# Designing an antibody Fv against ribosomal protein uS15

The target is small ribosomal subunit protein uS15 from Verrucomicrobiota.

Target sequence: MTQGIDKQQIIEDFKINPKDTGSSEVQIALVTARIKHLTGHLKLHPKDFHSRKGLIALTNLRRKHLNYLKKKDLEKYNDMLQRLSLRR

Starting Fv, with heavy (H:) and light (L:) chains each numbered sequentially: VH: EVQLVESGAEVKKPGASVKVSCKASGYTFTDYRLHWVRQAPGQRLEWMGWINTSSGTTKYSQKFQDRVTITRDTSASTAYMELSSLRSEDTAIYYCARPRLFKGLDGDDDEDDTQDYWGQGTLVTVSS VL: QSALTQPASVSGSPGQSITISCTGTSSDVRFDNYVSWFQQHPGKAPKLMLYDVIDRPSGVSSRFSGSKSGNTASLTISGLQAEDEADYYCSSERINGELVFGGGTKLTVL

Nothing here is measured in a lab: every structure and every effect is a computed prediction.

## Round 1: H:Y32F, H:I51T, L:E93R

Q: H:Tyr32 and H:Ile51 graze the target's Gln82, and L:Glu93 its Ser85 (unprefixed residues are always the target's). If the starting design, our baseline, acquires H:Y32F, H:I51T and L:E93R, which way does predicted binding move?

A: Sharply downward, most likely. No reliable pose emerges. Such faint contacts cannot explain this, though the substitutions may disturb loop support.

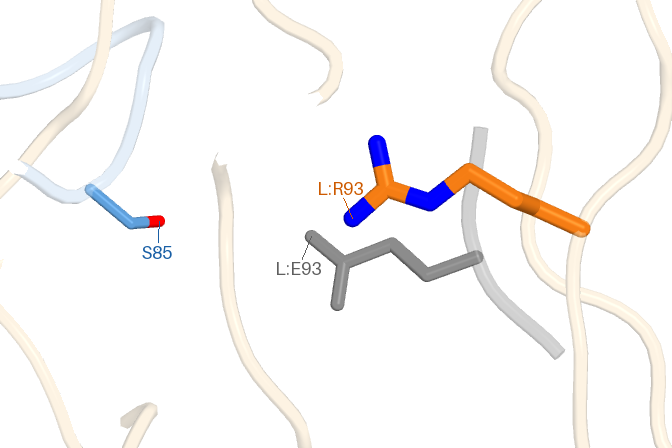
L:E93R near Ser85, overlaid on the earlier pose, with the old side chain gray, the new one orange and target residues blue. Here and below, any dashes link polar atoms that lie close in one sampled model; the text follows the consensus of the predictions, so the two can differ.

## Round 2: H:D31N, H:S55L, L:N96Y

Q: H:Asp31 brushes Gln82 and Arg88, H:Ser55 brushes Asp79, and L:Asn96 lies against Asp13 and Phe14, hydrogen-bonding to the former. How would H:D31N, H:S55L and L:N96Y change the interaction?

A: They are predicted to leave it much the same. H:Asn31 bonds to Arg88, H:Leu55 meets Glu75 and Asp79, and L:Tyr96 keeps the packing but drops the bond. Gains and losses may cancel.

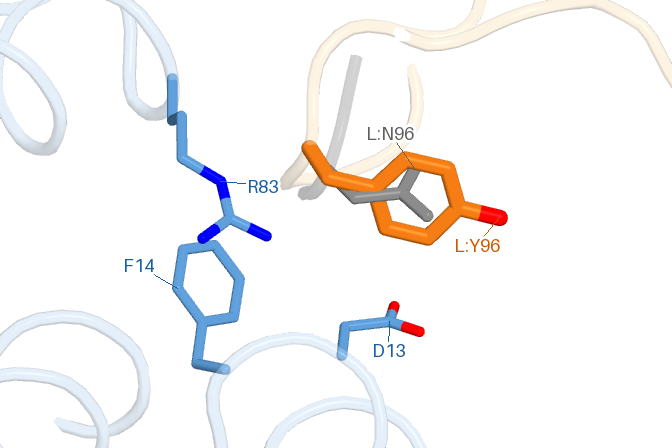
L:N96Y with Asp13, Phe14 and Arg83.

## Round 3: H:R33A

Q: H:Arg33 rests against Gln82 and hydrogen-bonds to Ser85 and the backbones of Gln82 and Arg83. Is the predicted effect of H:R33A on affinity enhancing, neutral or detrimental?

A: Neutral. Only the bond from its own backbone to Gln82 survives, so this well-connected side chain apparently contributes little overall.

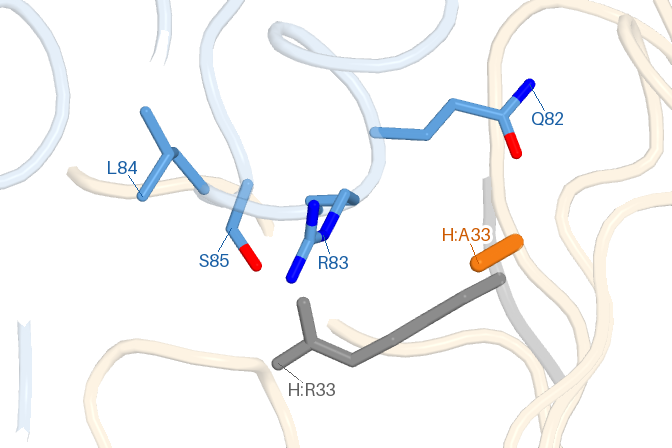
H:R33A with Gln82, Arg83, Leu84 and Ser85.

## Round 4: H:L105Y, L:Y34Q

Q: H:Leu105 nestles among Thr39, Leu42, Lys43 and Leu55, while L:Tyr34 lies along Lys36 and bonds to its backbone. How does a variant with H:L105Y and L:Y34Q compare with the baseline?

A: Its computed affinity matches closely. H:Tyr105 shifts to Arg52, Leu55 and Ile56, hydrogen-bonding to Arg52, which may offset the contacts it leaves. L:Gln34 still touches Lys36, without the bond.

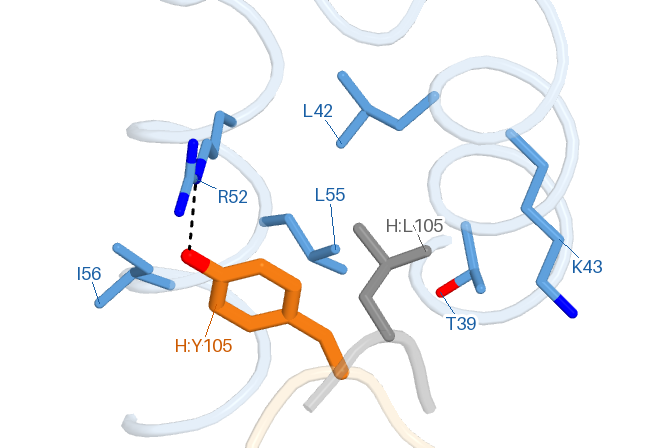
H:L105Y with Thr39, Leu42, Lys43, Arg52, Leu55 and Ile56.

## Round 5: H:L105I, L:I95V, L:N96Y

Q: L:Ile95 covers Ile10, Thr32, Ala33, Lys36 and Leu84, L:Asn96 meets Asp13 and Phe14, and H:Leu105 occupies its patch around Leu42. Do H:L105I, L:I95V and L:N96Y help or harm?

A: They harm predicted binding. H:Ile105 has no lasting contact, and L:Val95 moves to Gln9 as L:Tyr96 takes over its old site. Isoleucine branches nearer the backbone than leucine and may fit poorly at H:105, but the substitutions cannot be separated.

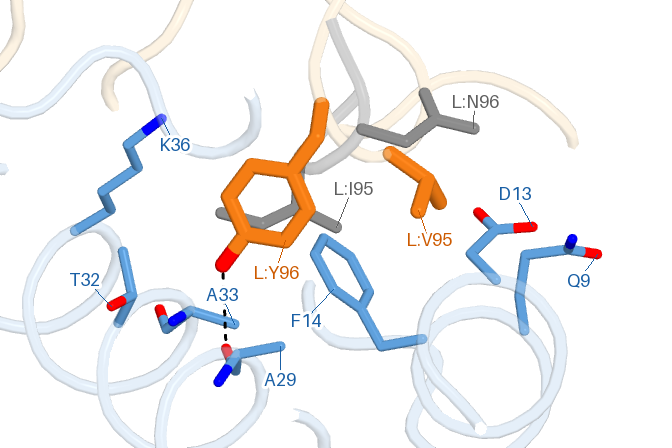
L:N96Y and L:I95V with Gln9, Asp13, Phe14, Ala29, Thr32, Ala33 and Lys36.

## Round 6: H:T30R, L:I95V

Q: H:Thr30 bonds to Gln82 through its backbone, and L:Ile95 covers the patch around Ile10 and Ala33. Could H:T30R and L:I95V give a tighter hold?

A: No, the modelled hold stays similar. H:Arg30 keeps the bond, which needs no particular side chain, and L:Val95 finds greasy partners in Ile10 and Phe14. Valine alone therefore seems unlikely to explain round 5.

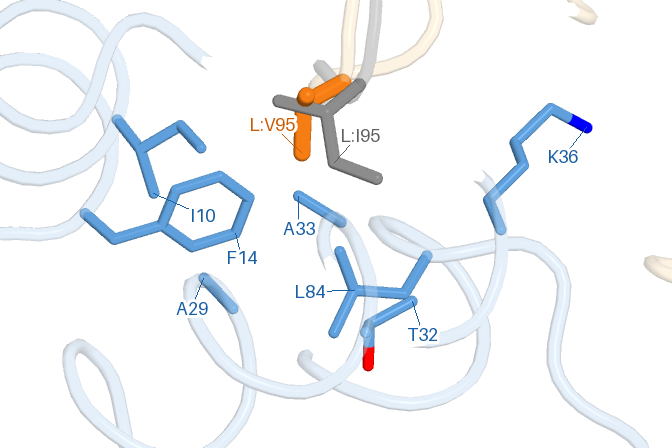
L:I95V with Ile10, Phe14, Ala29, Thr32, Ala33, Lys36 and Leu84.

## Round 7: H:L101N

Q: H:Leu101, in CDR-H3, presses against Ser85 and Arg87 in the target's tail. With H:L101N, where does predicted binding go?

A: Steeply down, with no dependable pose. Asparagine is similar in size but polar, which suggests that leucine's nonpolar surface seats this loop against the tail.

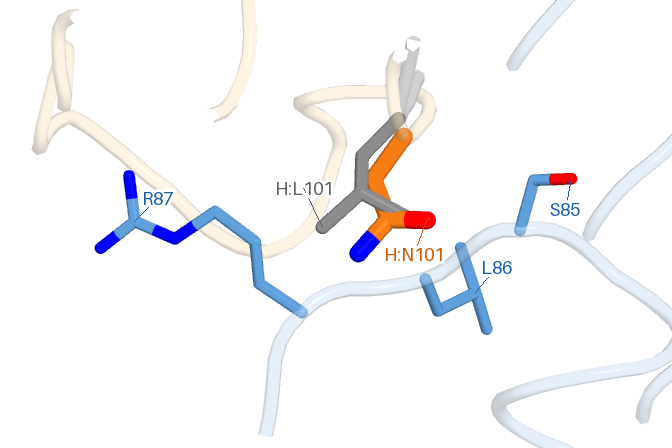
H:L101N with Ser85, Leu86 and Arg87.

## Round 8: H:Y32F, L:R30P, L:Y34K

Q: H:Tyr32 skims Gln82, L:Arg30 has no stable partner, and L:Tyr34 packs and bonds with Lys36. What would H:Y32F, L:R30P and L:Y34K do to the interaction?

A: Little, according to the prediction. H:Phe32 still skims Gln82 and L:Pro30 stays clear. L:Lys34 brings a like charge near Lys36, perhaps tolerated because both side chains are flexible. H:Y32F now looks an unlikely sole cause of round 1's result.

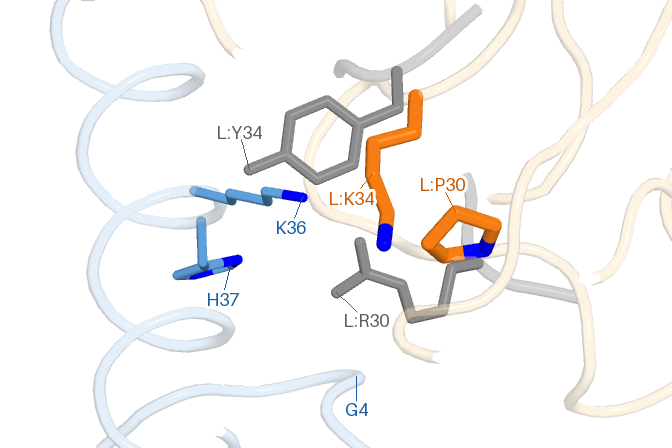
L:Y34K and L:R30P with Gly4, Lys36 and His37.

## Round 9: H:R100K, L:E93Y

Q: H:Arg100 and L:Glu93 each just reach Ser85. How would you classify H:R100K with L:E93Y: enhancing, neutral or detrimental?

A: Strongly detrimental in the prediction, leaving no trustworthy pose. Target contacts do not explain it. L:Glu93 is also replaced in round 1, hinting at a structural role, though H:R100K could be responsible.

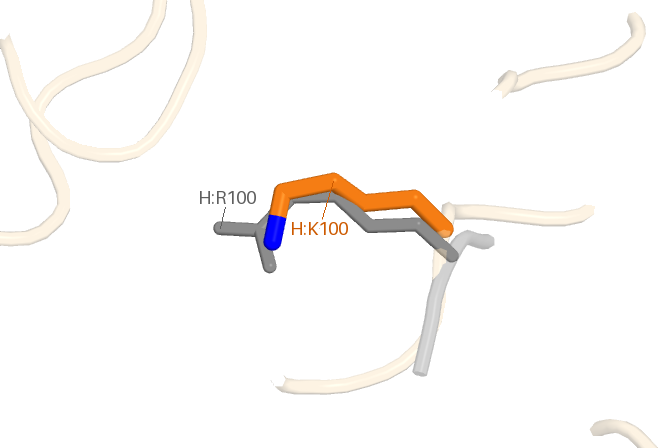
H:R100K, with no target residue near enough to draw.

## Round 10: H:T53H

Q: H:Thr53 hydrogen-bonds to Gln82 through both backbone and side chain. How does the H:T53H variant compare in expected affinity?

A: It falls short of the baseline. H:His53 only grazes Gln82, although H:Asn52 picks up a bond there. The ring is probably too bulky for the geometry that threonine's small hydroxyl allows.

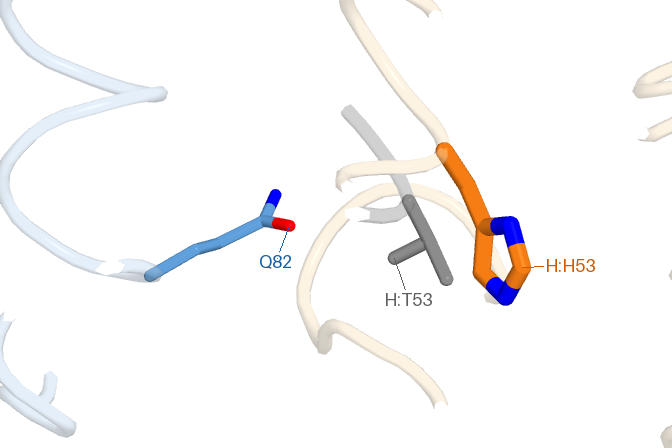
H:T53H with Gln82.

## Round 11: L:N33Y, L:G97A

Q: L:Asn33 lightly touches His37, Gly40 and His41, and L:Gly97 has no regular partner. Plainly, do L:N33Y and L:G97A help or harm?

A: They help predicted binding, and this becomes the baseline. L:Tyr33 only brushes Lys36 and L:Ala97 only brushes Arg83, while L:Asn96 gains a bond to Arg83. Direct contacts explain little; alanine may stiffen CDR-L3, or tyrosine may reposition CDR-L1.

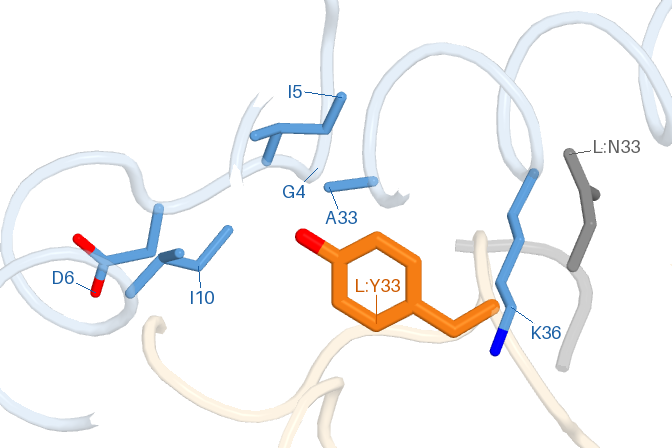
L:N33Y with Gly4, Ile5, Asp6, Ile10, Ala33 and Lys36, the old binder overlaid on the new pose.

## Round 12: L:E93Q, L:I95A, L:N96Y

Q: L:Glu93 grazes Ser85, L:Ile95 now sits on Ile10, Phe14 and Ala33, and L:Asn96 meets Asp13, Phe14 and Arg83. Could L:E93Q, L:I95A and L:N96Y tighten the grip?

A: No, the predicted grip is far looser. L:Tyr96 keeps those partners, but L:Gln93 loses touch and L:Ala95 merely skims Asp13. Alanine may be too small for a patch that valine still reaches, and losing L:Glu93 is again a suspect.

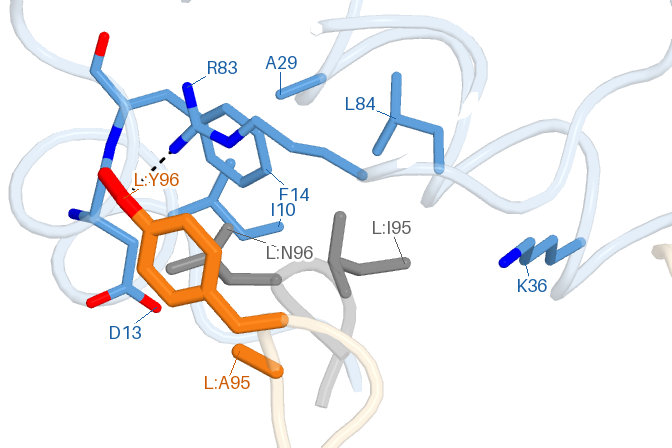
L:I95A and L:N96Y with Ile10, Asp13, Phe14, Ala29, Lys36, Arg83 and Leu84.

## Round 13: L:R30Q, L:R94Q

Q: L:Arg30 now touches Gly4 and forms a salt bridge with Asp6, while L:Arg94 brushes Gln9. Which way would L:R30Q and L:R94Q move predicted binding?

A: Probably nowhere. L:Gln30 just reaches Gly4 and L:Gln94 has no steady partner. The lost bridge may be worth little, or new bonds from H:Asn52 and H:Ser55 to Asp79 may compensate.

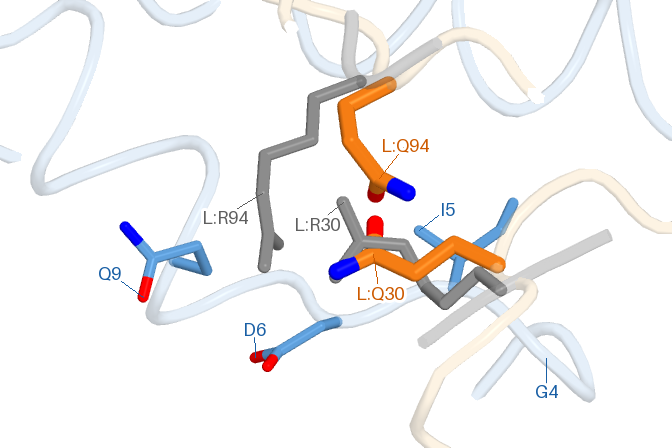
L:R30Q and L:R94Q with Gly4, Ile5, Asp6 and Gln9.

## Round 14: H:G104T, L:D32T, L:Y34L

Q: H:Gly104 grazes Thr39, L:Asp32 touches Gly4 and bonds to His37, and L:Tyr34 lies along Lys36. How would H:G104T, L:D32T and L:Y34L alter the interaction?

A: They are predicted to strengthen it, and all three carry forward. Neither threonine holds a steady contact, while L:Leu34 stays on Lys36, whose hydrocarbon stem plausibly suits it. H:Leu105 regains Lys43, L:Phe31 reaches Gly4 and H:Asn52 settles against Asp79, so the benefit may be indirect.

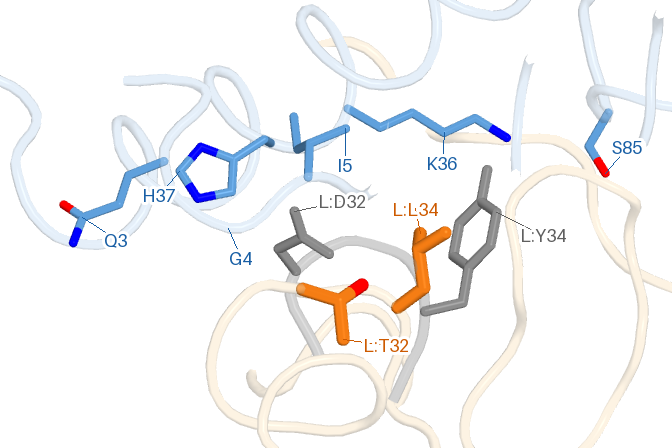
L:Y34L and L:D32T with Gln3, Gly4, Ile5, Lys36, His37 and Ser85.

## Round 15: H:N52T

Q: H:Asn52 hydrogen-bonds to Asp79 and rests against it and Gln82. Is H:N52T enhancing, neutral or detrimental?

A: Enhancing, by the prediction, and it joins the baseline. H:Thr52 keeps the same contacts, but its neighbours gain: H:Thr57 bonds to Asp79, H:Ser55 meets Glu75, and H:Arg33 bonds to the Arg83 backbone. The shorter side chain probably lets CDR-H2 sit closer to this helix.

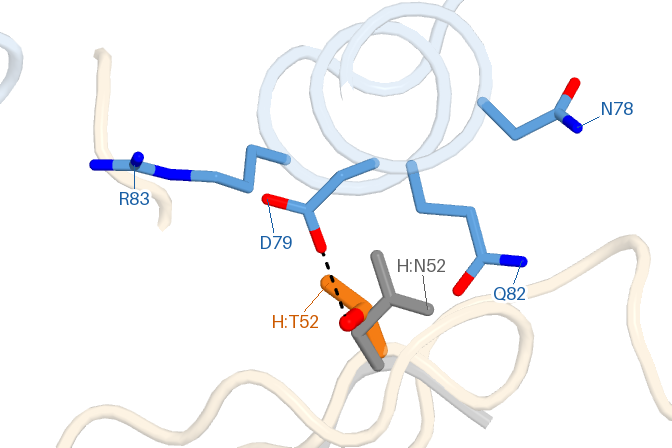
H:N52T with Asn78, Asp79, Gln82 and Arg83.

## Round 16: H:D31S, H:T52D, L:D55I

Q: H:Asp31 skims Gln82 and Arg88, H:Thr52 bonds to Asp79, and L:Asp55 forms a salt bridge with Lys43. How does a variant with H:D31S, H:T52D and L:D55I measure up?

A: Its predicted affinity falls far below the baseline's. H:Ser31 changes little. H:Asp52 bonds to Gln82 but sets a negative charge beside Asp79, and L:Ile55 touches Lys43 without the bridge. Either electrostatic change could be costly.

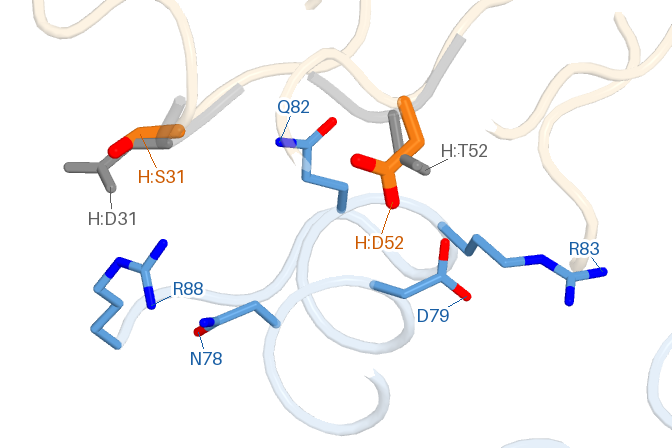
H:T52D and H:D31S with Asn78, Asp79, Gln82, Arg83 and Arg88.

## Round 17: H:T52N, L:L34Y

Q: H:Thr52 engages Asp79 and Gln82, and L:Leu34 lies along Lys36. Does restoring the starting residues with H:T52N and L:L34Y help or harm?

A: It greatly harms predicted binding. H:Asn52 still bonds to Asp79 and L:Tyr34 still meets Lys36, but the three neighbouring contacts gained in round 15 vanish. That supports threonine's role, and the size of the drop hints that L:Leu34 matters too.

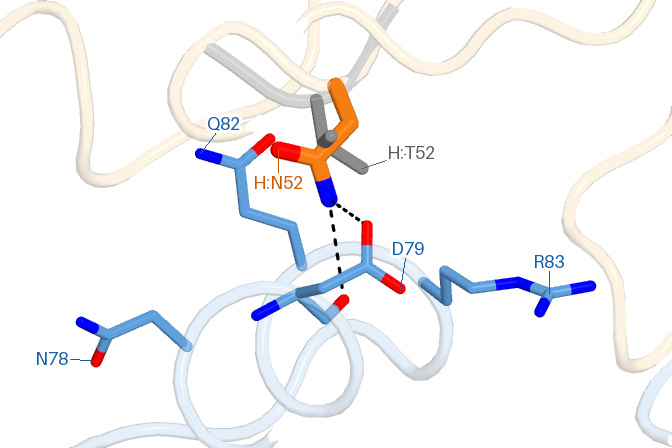
H:T52N with Asn78, Asp79, Gln82 and Arg83.

## The final design

The best design is the baseline from round 15, carrying H:N52T, H:G104T, L:D32T, L:N33Y, L:Y34L and L:G97A. It is predicted to bind far better than the start, with a confidently modelled interface.

Final sequence: VH: EVQLVESGAEVKKPGASVKVSCKASGYTFTDYRLHWVRQAPGQRLEWMGWITTSSGTTKYSQKFQDRVTITRDTSASTAYMELSSLRSEDTAIYYCARPRLFKTLDGDDDEDDTQDYWGQGTLVTVSS VL: QSALTQPASVSGSPGQSITISCTGTSSDVRFTYLVSWFQQHPGKAPKLMLYDVIDRPSGVSSRFSGSKSGNTASLTISGLQAEDEADYYCSSERINAELVFGGGTKLTVL

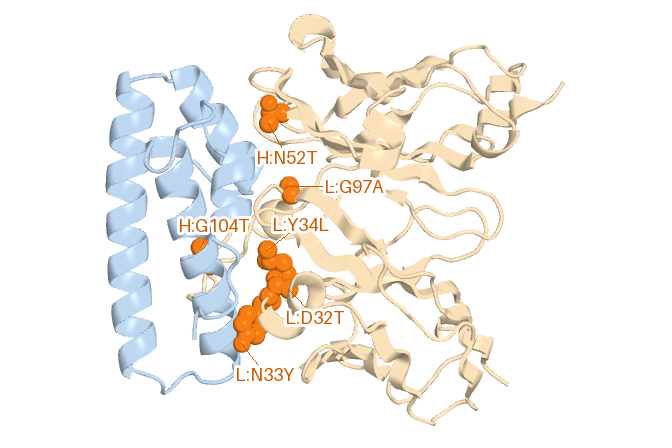
The whole final complex, target pale blue and binder pale orange, with side chains that differ from the start as orange spheres.

## What this target wants

Along the helix bearing Asp79 and Gln82, the predictions favor small, neutral hydroxyl side chains: H:Thr52 and H:Thr53, supported by H:Ser55 and H:Thr57. At the tail they favor nonpolar H:Leu101 against Ser85 and Arg87, with H:Phe102 bonding through its backbone and CDR-H3 aspartates pairing with Arg87.

On the helix running from Lys36 to Lys43, the favored design places H:Phe102, H:Leu105, L:Tyr33 and L:Leu34 against the surface, with L:Asp52 and L:Asp55 countering Lys43's charge. The patch near Phe14 appears to suit isoleucine or valine at L:95. H:30, H:33 and L:30 seem tolerant.

The predictions argue most directly against asparagine at H:101 and histidine at H:53, and prefer threonine to asparagine at H:52. With less certainty, since these substitutions come in groups, they discourage an acid beside Asp79, losing the L:Asp55 salt bridge, isoleucine at H:105, alanine at L:95, and replacing L:Glu93 or H:Arg100, however little those two touch the target.